The starting design is a helical minibinder of 80 residues, set against a largely helical patch on the carrier domain of equisetin synthetase eqxS from Fusarium heterosporum.

Target sequence: AIIKESFIVRLRRVLAVGPDEVINEKVTLVEQGVDSLMAVEVRSWFIKELDVDIPVLKILGGMSVPDLVDECLDLL

Starting binder sequence: SRLARLQAEVEYYARLLAGFSEAEKDALIEVVARLIGKESPRYIERAKEILKTPRTAANFAVASGVMSPEVLEEAKRLVQ

Predicted structure:
Amino acid sequence: AIIKESFIVRLRRVLAVGPDEVINEKVTLVEQGVDSLMAVEVRSWFIKELDVDIPVLKILGGMSVPDLVDECLDLL
Amino acid sequence: SRLARLQAEVEYYARLLAGFSEAEKDALIEVVARLIGKESPRYIERAKEILKTPRTAANFAVASGVMSPEVLEEAKRLVQ
């Protein structure tokens, strides 16, 4: 819960979404708007904050927000 | 697997990019950005801020789908 909430805060900044836009947890990160540069930002965040390396190509490979959080938890 | 092969490409290019100057890395970022249609100065400036190391630049270039030996040579040519 804390990891997911913190990631969503960061993802909102990465995507530059407005205060009224809701992050859709049911779609892939690519469908949510994450591109190759944003995926590098996401990878860097997990490394810096949690010392977990989730590869860029995996992030872009069809993961949703909960999929990514679950992957992170598996790697801790 | 396909993921494993693409990850190996990232490792390969990260090693080649470790030999690049900062100017050559920046040129690579600009070449890749142009190839994927992201030509705004704002995007390119942001990319340079995010892509601080050979590994991050390699991840960006490979994940963008346009990385090739010809792209590396173009980046080097633009600096020299």

All structures and binding outcomes here are predicted by a model rather than measured.

On the binder's first helix, L3, L6 and Q7 lie against target L57. Binder Y43, A47, I50, L51 and F60 gather around target L37, while binder I50, L51 and T56 cover target V40. Binder R46 forms a salt bridge with target E41, and binder S64 hydrogen-bonds to target S36. From here on, residues belong to the binder unless marked as the target's.

## Variant 1: A57I

What does a larger, branched side chain in helix 4 do in A57I?

Result: The variant ranks better and becomes the parent sequence. Neither alanine nor isoleucine keeps a steady contact with the target here, so the contacts do not explain the gain.

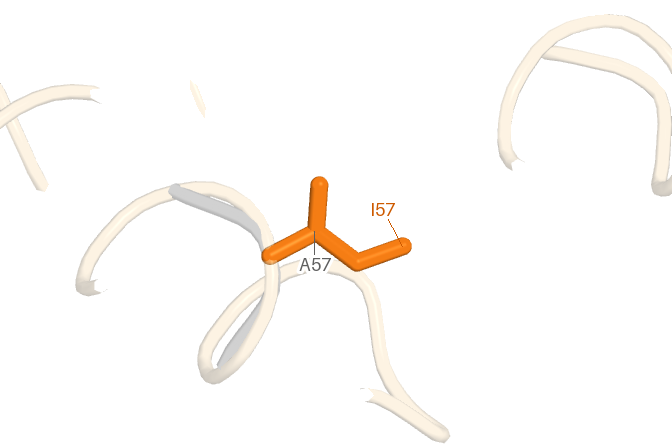
A57I, with the old side chain gray and the new one orange; target residues, blue in other close-ups, are too distant to be drawn. Throughout, dashed lines are the polar contacts of just the one model drawn; the text goes by what most predictions agree on, which may be fewer bonds.

## Variant 2: Q7R + S64F

How does the design respond to Q7R + S64F, a charge in helix 1 and a ring in helix 4?

Result: Predicted affinity is far lower, and the parent sequence stays. Q7 had grazed target P55 and L57, and S64 had hydrogen-bonded to target S36. Phenylalanine's side chain cannot make that bond, but the model cannot place this variant reliably, and either substitution could be responsible.

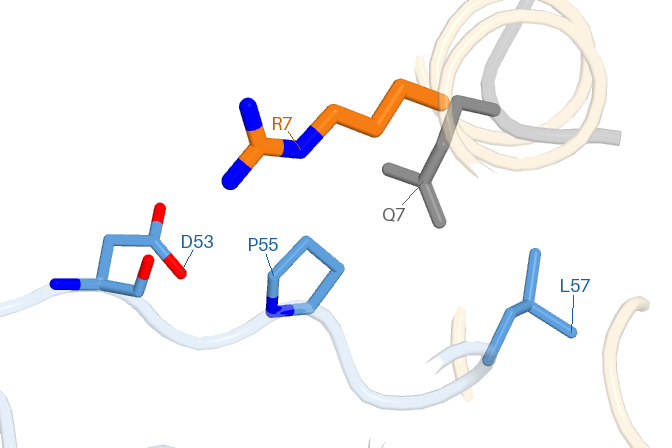
Q7R, overlaid on the parent's pose, near target D53, P55 and L57.

## Variant 3: A18E + S64E

What if A18E + S64E adds glutamates to helices 1 and 4?

Result: The pair comes out ahead in the prediction, and both are carried forward. E64 keeps the hydrogen bond to target S36 and also rests against that residue, while R55 gains contact with target R43. Position 18 has no lasting target contact before or after. Glutamate's longer reach at 64 may help, though the two effects cannot be separated.

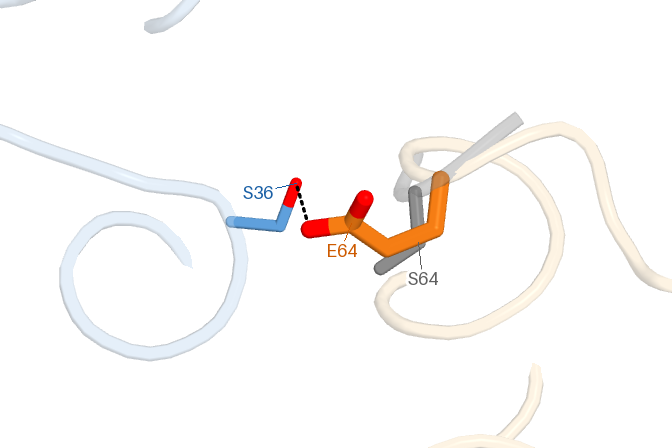
S64E beside target S36.

## Variant 4: V10A

Does trimming a helix 1 side chain with V10A matter?

Result: The variant is predicted to bind far worse and is dropped. V10 only brushes target L57; alanine loses that touch, and R55 no longer leans on target R43. So large a penalty suggests that valine also supports the binder's own structure.

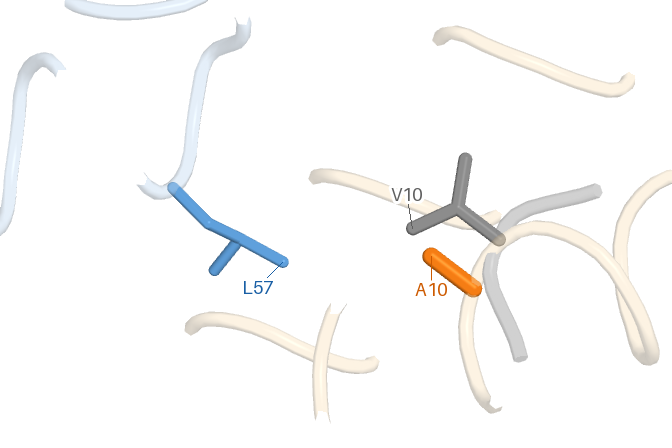
V10A near target L57.

## Variant 5: E64A

What happens when E64A leaves just a methyl group at this helix 4 position?

Result: It ranks far worse, so E64 stays. Alanine loses the hydrogen bond and scarcely reaches target S36, and the packing between R55 and target R43 disappears. This single substitution suggests that the serine's hydroxyl needs a polar partner.

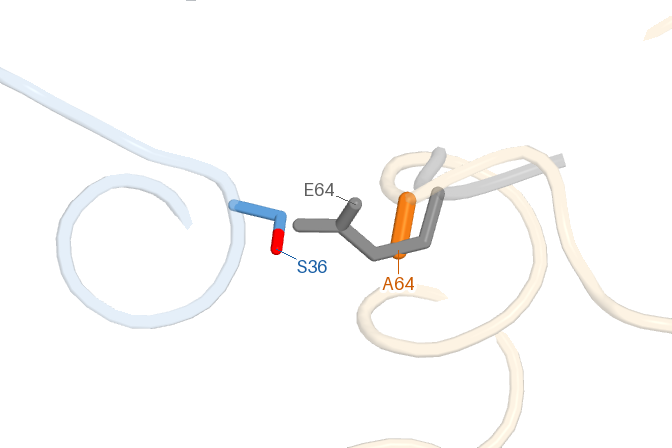
E64A next to target S36.

## Variant 6: L6H + T56V

How does L6H + T56V fare, making helix 1 more polar and helix 4 less so?

Result: By the model, it is far less likely to bind, and neither substitution is kept. In the parent sequence, L6 meets target L57 and T56 meets target V40; the variant has no dependable placement. Histidine may suit a leucine neighbour poorly, or threonine's hydroxyl may matter.

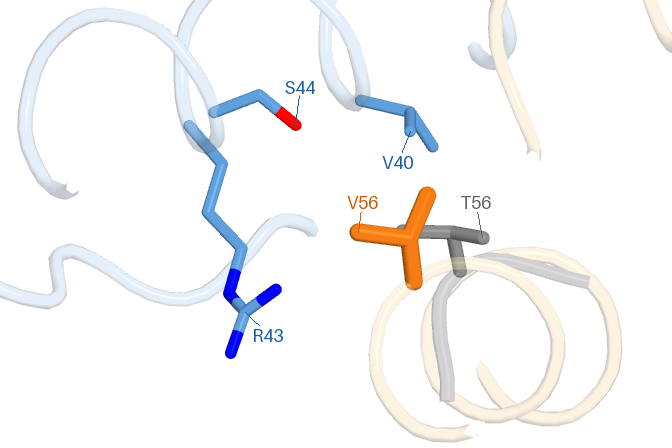
T56V with target V40, R43 and S44.

## Variant 7: L3M + I50D

What follows from L3M + I50D, in helices 1 and 3?

Result: The variant falls far behind in the prediction and is set aside. L3 had touched target L57, and I50 had spanned target L37, V40 and E41. The new binding arrangement is uncertain. Aspartate would plausibly be unwelcome beside two hydrophobic residues and an acid, but its effect is not isolated from that of L3M.

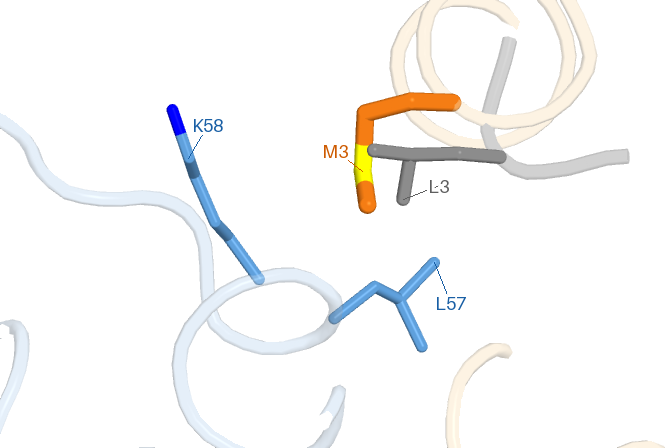
L3M near target L57 and K58.

## Variant 8: L51M + F60V

Where does L51M + F60V land, with hydrophobic swaps in a loop and helix 4?

Result: Predicted affinity is lower, and the parent sequence stands. M51 retains target L37 but loses target V40, while V60 still meets target S36 and L37. Packing also lapses between L6 and target L57, and between R55 and target R43. Together, the substitutions may cover the hydrophobic patch less fully.

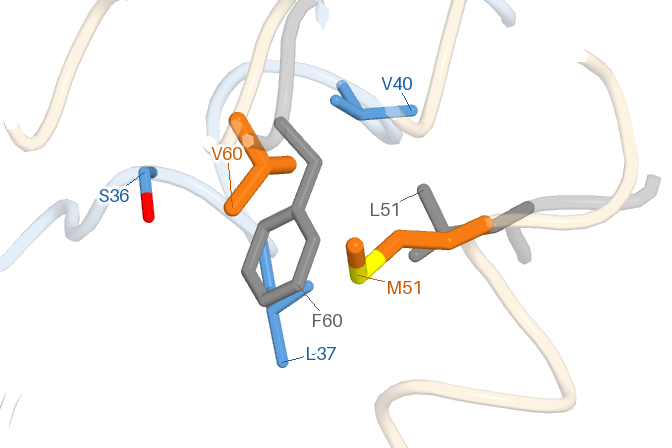
L51M + F60V with target S36, L37 and V40.

## Variant 9: N59D

What does N59D do by turning a helix 4 amide into an acid?

Result: This variant is predicted to bind better and becomes the parent sequence. D59 preserves asparagine's contact with target V56 and adds a salt bridge to target R43. The likely benefit is a complementary charge with almost no change in shape.

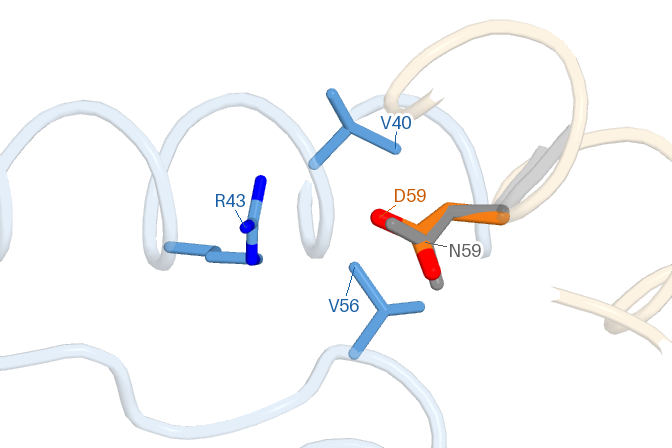
N59D among target V40, R43 and V56.

## Variant 10: R55E

Does reversing a helix 4 charge with R55E help or hurt?

Result: It ranks far worse and is not kept. R55 lies against target R43 despite their shared positive charge, whereas E55 holds no steady contact with the target. Arginine's packing apparently outweighs the repulsion, and an opposite charge does not guarantee a salt bridge.

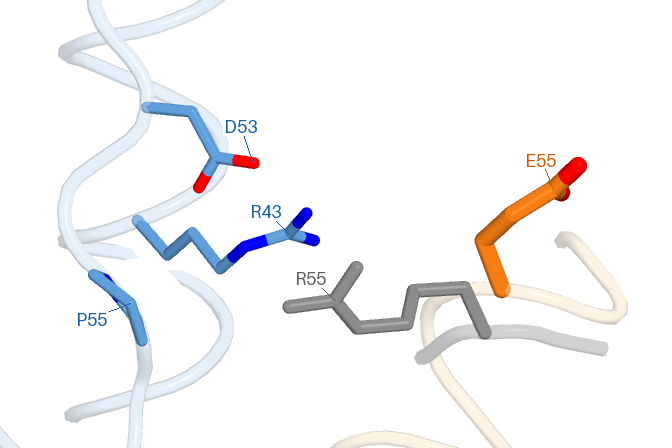
R55E near target R43, D53 and P55.

## Variant 11: V10Y

How does an aromatic ring in helix 1, through V10Y, change the prediction?

Result: Predicted affinity is much lower, so V10 remains. Tyrosine turns a glancing touch on target L57 into fuller contact, and K38 gains a salt bridge to target D35. These gains do not explain the loss. Since alanine also does poorly, the position may need something close to valine's size.

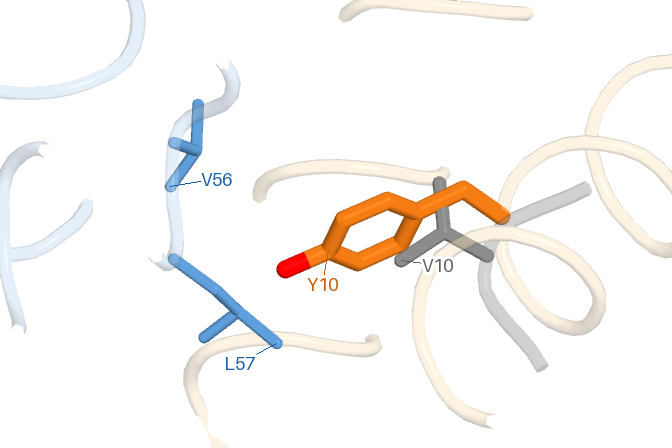
V10Y beside target V56 and L57.

## Variant 12: A47I + E64T

What comes of placing branched side chains in helices 3 and 4 with A47I + E64T?

Result: The model finds the variant far less likely to bind, and it is discarded. A47 had sat against target L37 and E64 had hydrogen-bonded to target S36, but no trustworthy pose shows what replaces those contacts. Both new residues branch near the backbone, which helices tend to disfavor, so either could contribute.

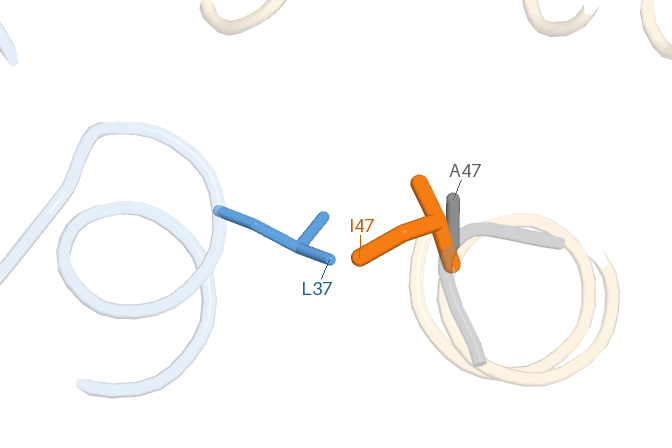
A47I, superimposed on the parent's pose, beside target L37.

## Variant 13: R55F

What if R55F exchanges the helix 4 arginine for a neutral ring?

Result: It comes out far behind in the prediction, and R55 stays. Phenylalanine maintains contact with target R43 and removes the like-charge pairing, so contact alone is evidently insufficient. Taken with R55E, this suggests that arginine's particular reach or charge matters.

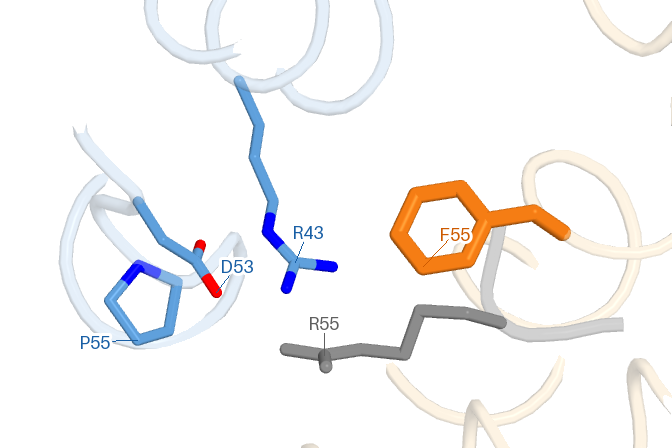
R55F with target R43, D53 and P55.

## Variant 14: A47M

How does a long, flexible side chain in helix 3 fare in A47M?

Result: It ranks about the same and is not adopted. Methionine contacts target L37 as alanine does, and R55 gains a salt bridge to target D53 without evident benefit. Added size here seems tolerable, at least when unbranched.

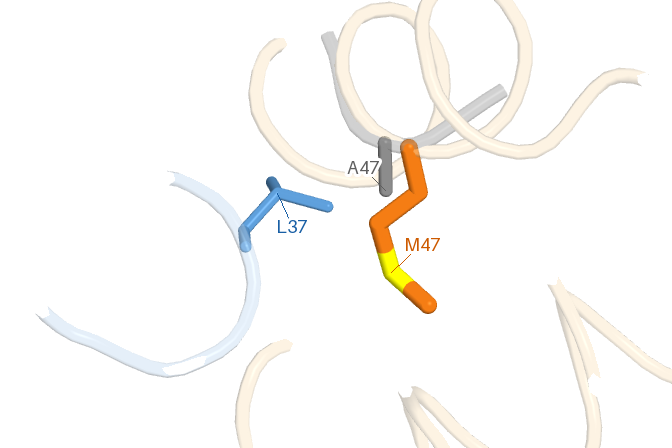
A47M next to target L37.

## Variant 15: F60Y

What does F60Y do by adding a hydroxyl to this helix 4 ring?

Result: Predicted affinity is essentially unchanged, and F60 is retained. Both rings rest against target S36 and L37, suggesting that the ring supplies the useful contact.

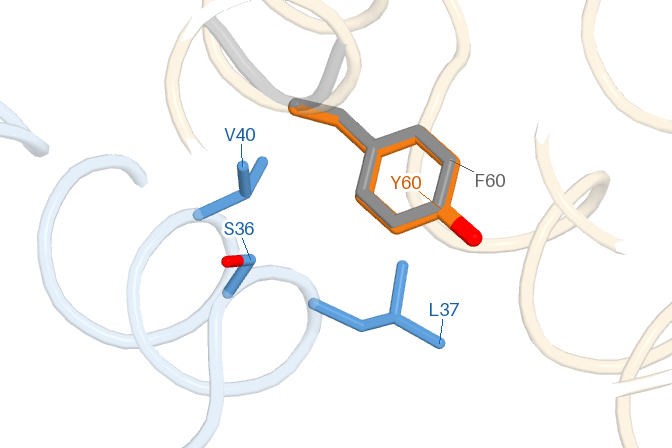
F60Y with target S36, L37 and V40.

## Variant 16: A61L

Does enlarging a helix 4 alanine with A61L shift the ranking?

Result: The variant comes out about level in the prediction, leaving the parent sequence in place. Neither residue steadily engages the target, which fits the lack of change.

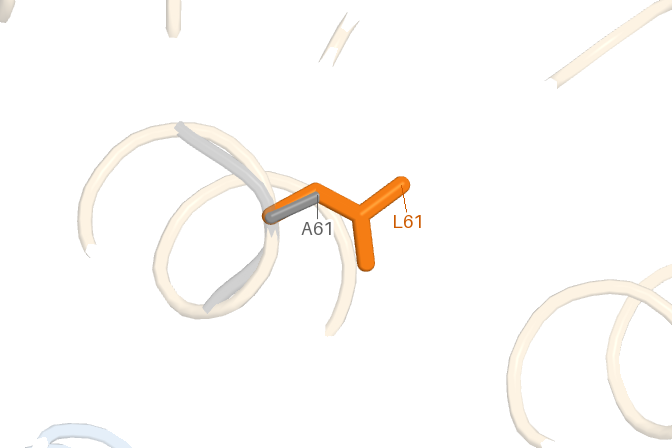
A61L, with no target residue near enough to be drawn.

## What the target asks of a binder

The best design overall is variant 9, carrying A18E + A57I + N59D + S64E. It ranks far better than the start, and its interface is predicted with confidence.

Final binder sequence: SRLARLQAEVEYYARLLEGFSEAEKDALIEVVARLIGKESPRYIERAKEILKTPRTIADFAVAEGVMSPEVLEEAKRLVQ

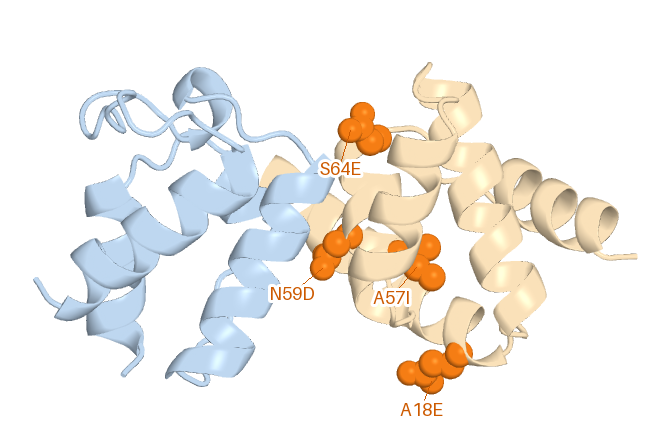
The final complex, with the target pale blue, the binder pale orange and the side chains that differ from the start as orange spheres.

The predictions favor hydrophobic cover for target L37 and V40, supplied by Y43, A47, I50, L51, T56 and F60, with L3 and Q7 against target L57. Position 47 accepts alanine or methionine, and position 60 phenylalanine or tyrosine. Around this patch, the favored design offers polar partners: E64 for target S36, D59 for target R43 and R46 for target E41. The predictions also prefer arginine at 55, valine at 10 and isoleucine at 57, for reasons the contacts do not settle.

They disfavor alanine at 64, alanine or tyrosine at 10, and glutamate or phenylalanine at 55. On the weaker evidence of paired substitutions, they also argue against putting a charge into the hydrophobic patch or thinning its cover.